# Shaping a nanobody against an adenylate kinase-like kinase

Target kinase sequence: MPAYIDDMRKALGLLRQSERIMVIGCSGGGKSTLSRKLSGRLDLPYFSMDREFFWLPGWVKRSKDEERRLITNVVGSERWLMDGTGPSTFDIRVPRTQLVIWVRMPCWLCLWGICKRAFFHFGRTRPDMAPGCLERVPDREFLTYIWTFEKRFTPLVIAALDKHGPNVPVFQLKSRREVNHLLDLLGAPS

Starting nanobody sequence: EVQLVESGGGVVQPGGSLRLSCAASGFTFNKDNMYWYRQAAGIERELIASITGGGRGSYVDSVKGRFTISRDNSENTMYLQMNSLRAEDTGLYYCAKNYYIELFGNPDIYRMWIVWGQGTLVTVSS

Computed backbone of the complex, before any changes:
Amino acid sequence: MPAYIDDMRKALGLLRQSERIMVIGCSGGGKSTLSRKLSGRLDLPYFSMDREFFWLPGWVKRSKDEERRLITNVVGSERWLMDGTGPSTFDIRVPRTQLVIWVRMPCWLCLWGICKRAFFHFGRTRPDMAPGCLERVPDREFLTYIWTFEKRFTPLVIAALDKHGPNVPVFQLKSRREVNHLLDLLGAPS
Amino acid sequence: EVQLVESGGGVVQPGGSLRLSCAASGFTFNKDNMYWYRQAAGIERELIASITGGGRGSYVDSVKGRFTISRDNSENTMYLQMNSLRAEDTGLYYCAKNYYIELFGNPDIYRMWIVWGQGTLVTVSS
């Protein structure tokens, strides 16, 4: 069993003391937004594992050996906040991690947020799109990934946390209210 | 458009020092994390140092105690002071920053990639 902590005051203490933090969770659940805000509030350099998104310019995927080397390089530094799930990499990430923040939203909330924004933005053009990257309507594969995340990846995440970091604290955030509460208690970025 | 321009590379003997600069434009410099990477021949780029918007540096073990990362927010410039240089430090040095774009109009779903400068060559040879 992962070393779950349930007390927000304990999680805040660990956040303020930790220099190497993982943030994990399903896409669309707010993990990356939280990670960027935590990076600012805790004054930690931010790193993102961009493997959960396949829509980069050129659509080139790294080899697994190259990916693992780059991750090993980053986690070897003294201070970092890294977002991204991908339990196959926990063997190199978790032993260096002092605290795991798990944004564990129900998949229907993730899908609802995506569909709601797609509905309100349908047919609109975004003039500030990055070069070589066009805004796309969510495809079936992406929506299926979100819908199946809890069944497919959560058991792997739990097993990898238990195997590679049984004593690493894990704080779960299961609602937007909890996320906002945590951020309010941390205060403004320094 | 985000632009990063490195300078200050050159040839130096072992034990010598160099100071690299990274001039930045096209974003709010004083709030962003910035990074130095290097690429030796035949090896992928590797992180060597990072600095937060607040000025806190972080280093990998191979350069800790020898390199110092800093920033001057009034000049939109990041620096890397490299002391006690070794032959193993030879390579192209890149400054870097993360670039984000939200997908599907949802700030919780985005793509991220690293914006690189062109690199500045550092050669440590006896």

The site centered on target residues D43 to F47 and the nearby E78 and R79. The nanobody covered them with its first two binding loops, CDR1 and CDR2, and part of its framework, while the long CDR3 reached toward the target's R36 and R117.

All structures and binding effects here are computed estimates that no experiment has tested. Numbering runs sequentially along each chain, not by an antibody scheme. Each candidate added nanobody mutations to the parent sequence, the best design so far, and was compared with it.

## Contacts across the three loops

Y35D+F104Y+Y110I made predicted binding much weaker. The nanobody's Y35 had hydrogen-bonded to the backbone of target Y46 and rested against target F47. Its F104 had touched target R136 and P138, and its Y110 had hydrogen-bonded to target S32, Y46 and D83. The candidate could not be placed reliably, so the loss of two well-connected tyrosines is only a plausible cause.

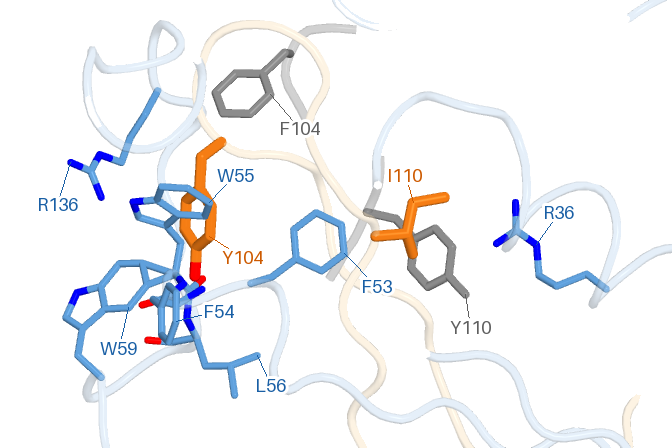
Y110I and F104Y are overlaid on the parent's pose near target R36, W55 and R136, with old side chains gray, new ones orange and target residues blue. The close-ups each come from a single predicted structure, whose polar contacts are dashed; some don't hold up in repeat predictions, and the text doesn't count them.

With S50N+G105R, predicted affinity was far lower. The binder's S50 had sat against target P45, and its G105 backbone had hydrogen-bonded to target R117 and E135. Larger side chains may have crowded either spot, though no dependable pose emerged to show it.

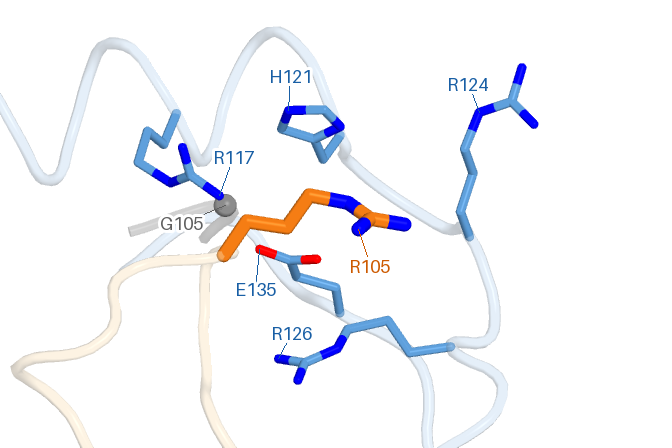
G105R is shown with target R117, H121, R124 and E135.

Y35W+Y59H left predicted binding about the same, and the parent sequence stayed. Tryptophan kept the contact with target F47 but lost the hydrogen bond to target Y46, suggesting that the ring mattered more than the hydroxyl. Binder position 59 held target E78 through its backbone, which histidine could also do.

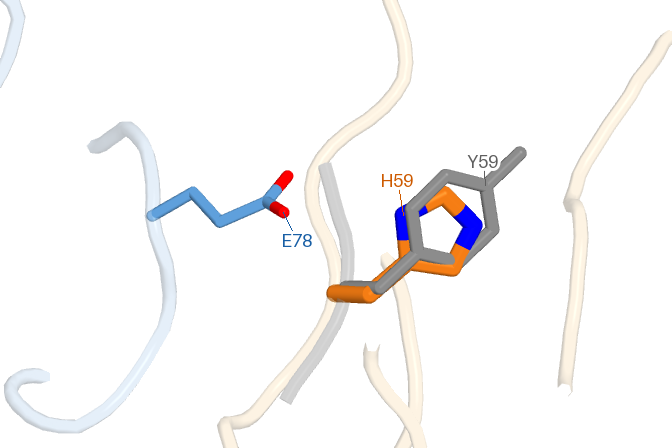
Y59H appears beside target E78.

## CDR3 and the edge of CDR2

R111I+W113Y gave higher predicted affinity and became the parent sequence. The arginine had only grazed target W59 and C133, whereas isoleucine settled against that cysteine, perhaps suiting a nonpolar spot better than a charge did. Neither aromatic residue at binder position 113 made lasting contact, and framework E44 lost its packing against target R69. Either mutation could have contributed.

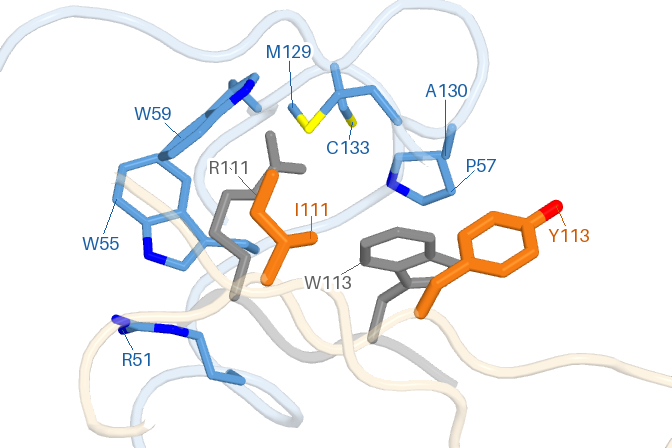
R111I and W113Y are drawn with target R51, W59 and C133.

For S58K+F104L, predicted binding was much weaker. The binder's S58 had hydrogen-bonded to the backbone of target E78 and R79, a close fit that a long lysine would probably struggle to copy. Its F104 had lain against target V137, P138 and F142. The new arrangement was too uncertain to interpret.

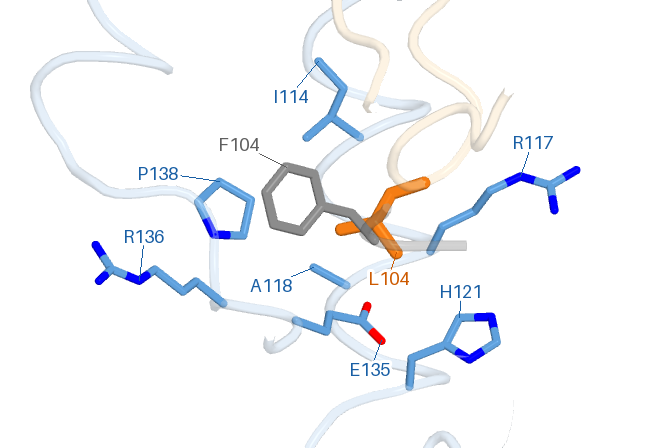
F104L is overlaid on the parent's pose near target R117, E135 and P138.

N98Q+Y99E+E102D made predicted binding stronger, and all three mutations were carried forward. Where asparagine had hardly reached target Y46, glutamine, one carbon longer, lay against it and hydrogen-bonded to its backbone. The binder's new E99 and D102 had no steady partners.

Extra reach is an attractive explanation, but the whole nanobody also shifted. It gained contacts with target D43, P45 and E78 while losing others, including the salt bridge from its E44 to target R69.

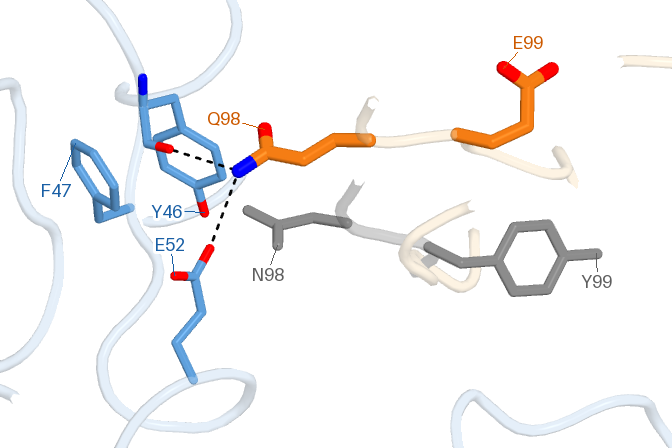
N98Q and Y99E are shown with target Y46, F47 and E52.

## Around the target's D43 and R79

T52H+I111K sent predicted affinity far lower. Threonine had hydrogen-bonded to target D43 and nestled against target D43, L44 and P45. Histidine kept that bond but left the proline and reached target S39 and G40, while lysine touched target W59, where isoleucine had lacked a steady partner. The pose shifted, possibly to accommodate the ring, so new contacts need not have meant a better fit.

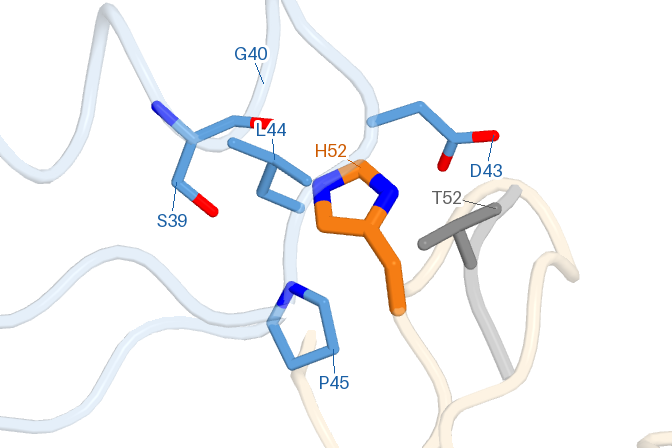
T52H sits among target S39, G40, D43, L44 and P45.

Predicted binding for R56W+S58Q was much weaker. The binder's R56 had formed a salt bridge with target E19 and hydrogen bonds to the backbone of target L42 and D43, while its S58 held target E78 and R79. No convincing pose was found. Tryptophan lacks arginine's charge, and glutamine may have been too long for serine's place.

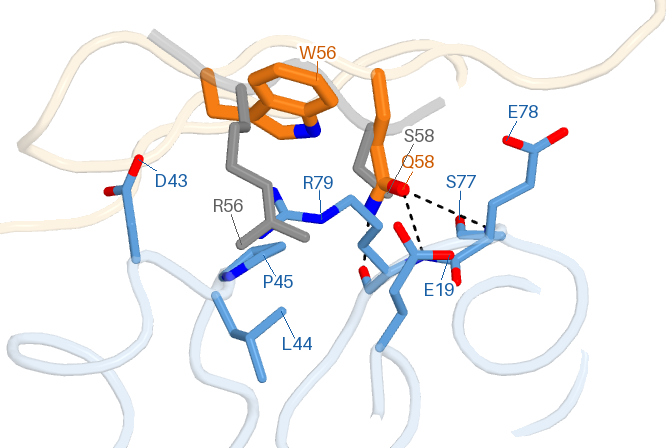
R56W and S58Q are drawn with target E19, D43, E78 and R79.

T52R+F104L had far lower predicted affinity. Arginine still lay along target D43 to P45, but traded threonine's hydrogen bond to target D43 for one to target S39. Leucine lost the contacts that phenylalanine had been making with target F120 and R124, and the pose moved. Both a bulkier residue in CDR2 and a missing ring in CDR3 could have mattered.

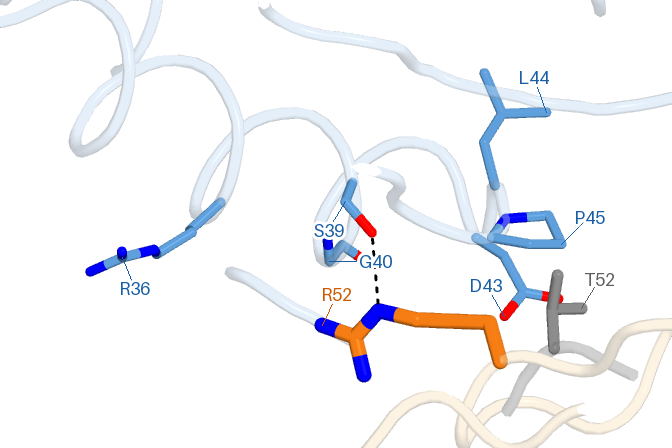
T52R appears beside target S39, D43, L44 and P45.

With S58R+Y110D+I111H, predicted binding became much weaker. These mutations replaced the serine bonded to target E78 and R79, the tyrosine leaning on target R36, and an isoleucine without steady contact. The candidate had no reliable placement, but a large positive residue beside target R79 is one suspect.

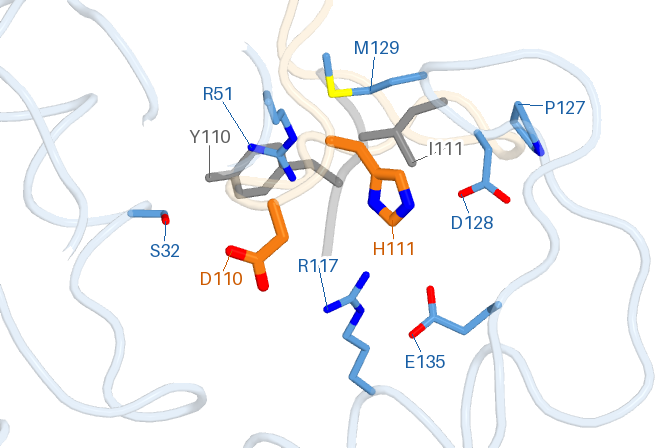
Y110D and I111H are overlaid on the parent's pose with target S32, R51, R117 and E135.

R56Q+Y100L+F104R yielded far lower predicted affinity. Glutamine still touched target R79 but gave up the salt bridge to target E19 and the bonds to the target backbone. Leucine preserved tyrosine's contact with target R36. At binder position 104, a ring resting on target F120 and R124 became a positive charge near that same arginine, probably adding repulsion.

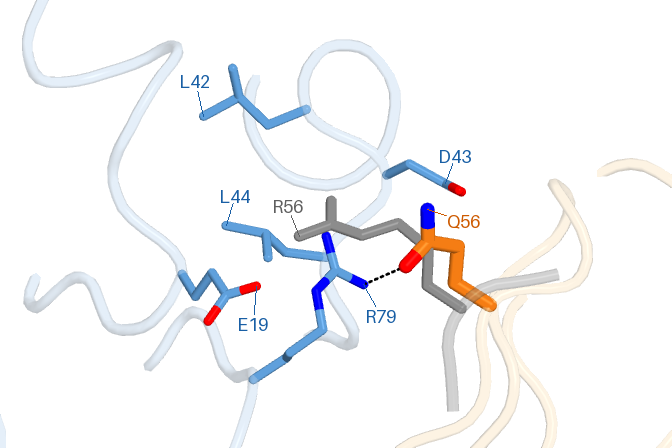
R56Q is shown with target E19, L42, D43 and R79.

## CDR3 along the target's helices

M112Y+I114T left predicted affinity essentially unchanged and was not kept. Methionine had lain against target R51; tyrosine did too, while adding a backbone hydrogen bond there and reaching target Y46 and P127. Binder position 114 only brushed the target in either form. Changes elsewhere, including lost contact between the binder's F104 and target R124, may have offset the additions.

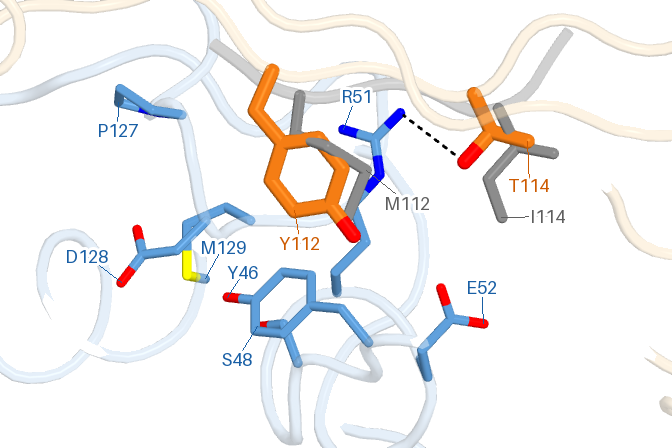
M112Y and I114T are drawn with target Y46, R51, E52 and P127.

S50Y+F104V+Y110F made predicted binding far weaker. The original side chains had met the target at P45, at F120 and R124, and at R36, respectively. Tyrosine might not fit in serine's space, and valine has much less reach than phenylalanine. With no trustworthy pose, the role of each mutation remained unclear.

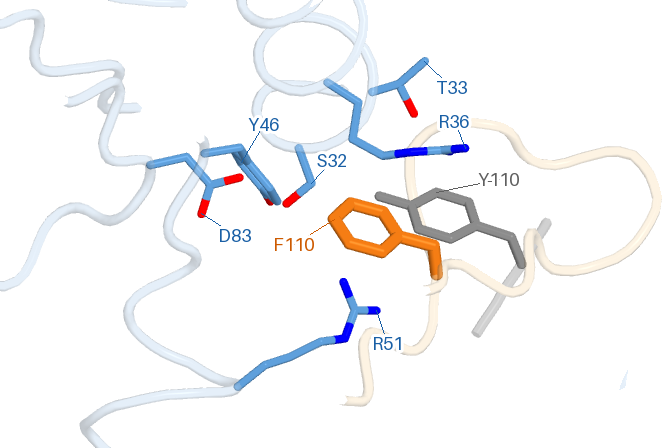
Y110F is overlaid on the parent's pose near target S32, T33, R36 and Y46.

D32G+L103D brought higher predicted affinity, and both mutations entered the parent sequence. Binder position 32 had no steady contact before or after, and aspartate at 103 gave up leucine's contact with target H121. Elsewhere, the binder's Y110 gained packing against target T33, and its I114 against target E52. The loops may have settled differently, but contacts at the mutated positions did not explain the gain.

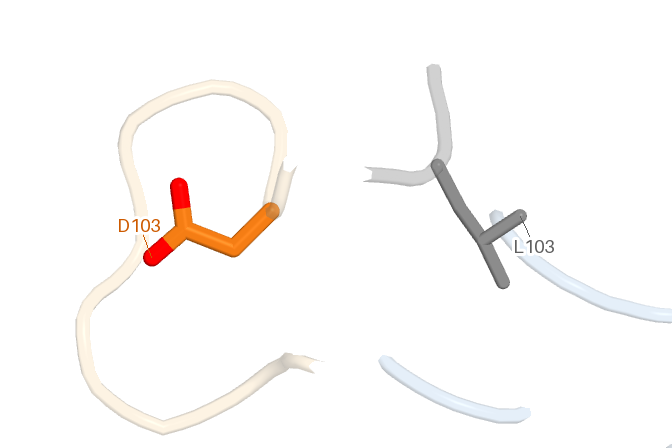
L103D is shown with the old binder overlaid on the new pose and no target residue close enough to draw.

After I109N+M112Y, predicted binding was about level, so the parent sequence was retained. Asparagine lost isoleucine's contacts with target K116, R117, F120 and H121. Tyrosine kept methionine's packing against target R51, reached target Y46 and hydrogen-bonded to target E52. A loss and a gain may have canceled, or both may have mattered little.

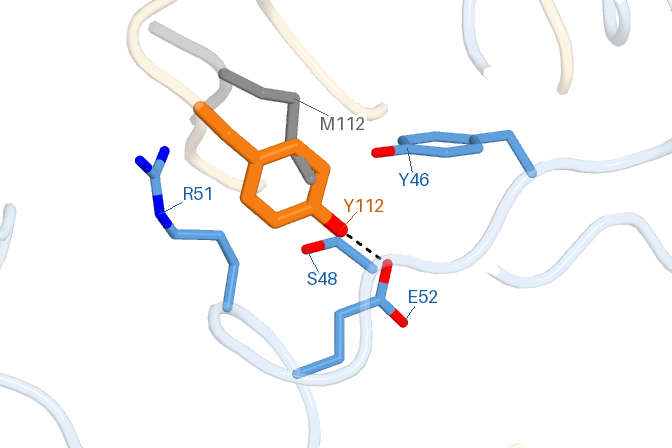
M112Y appears with target Y46, S48, R51 and E52.

## The whole interface

The best design carried D32G+N98Q+Y99E+E102D+L103D+R111I+W113Y, and its predicted binding was far stronger than that of the starting nanobody.

Its sequence: EVQLVESGGGVVQPGGSLRLSCAASGFTFNKGNMYWYRQAAGIERELIASITGGGRGSYVDSVKGRFTISRDNSENTMYLQMNSLRAEDTGLYYCAKQEYIDDFGNPDIYIMYIVWGQGTLVTVSS

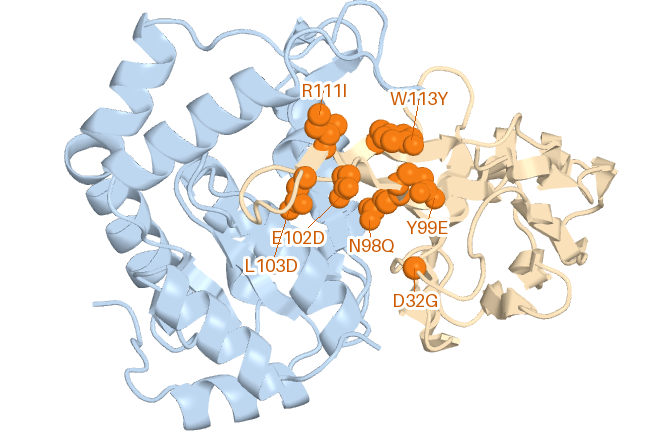
The final complex shows the target in pale blue, the binder in pale orange and the side chains that differ from the start as orange spheres.

The predictions favored preserving CDR2's fit against target D43 to P45, E78 and R79. That meant small hydroxyl-bearing side chains at binder positions 50, 52 and 58, and arginine at 56, which ended in a salt bridge with target D43. Alongside them, binder position 35 accepted either tyrosine or tryptophan against target F47.

In CDR3, the favored design placed glutamine at 98 to hydrogen-bond with target Y46 and E52, phenylalanine at 104 against target F120, H121 and R124, and tyrosine at 110 against target S32 and T33. Position 111 held a nonpolar isoleucine, while 112 tolerated methionine or tyrosine.

The predictions argued against enlarging binder positions 50, 52 or 58, replacing its R56, F104 or Y110, or adding positive charge beside the target's R117 and R124. Because every candidate combined mutations, these preferences are inferences from patterns across the series.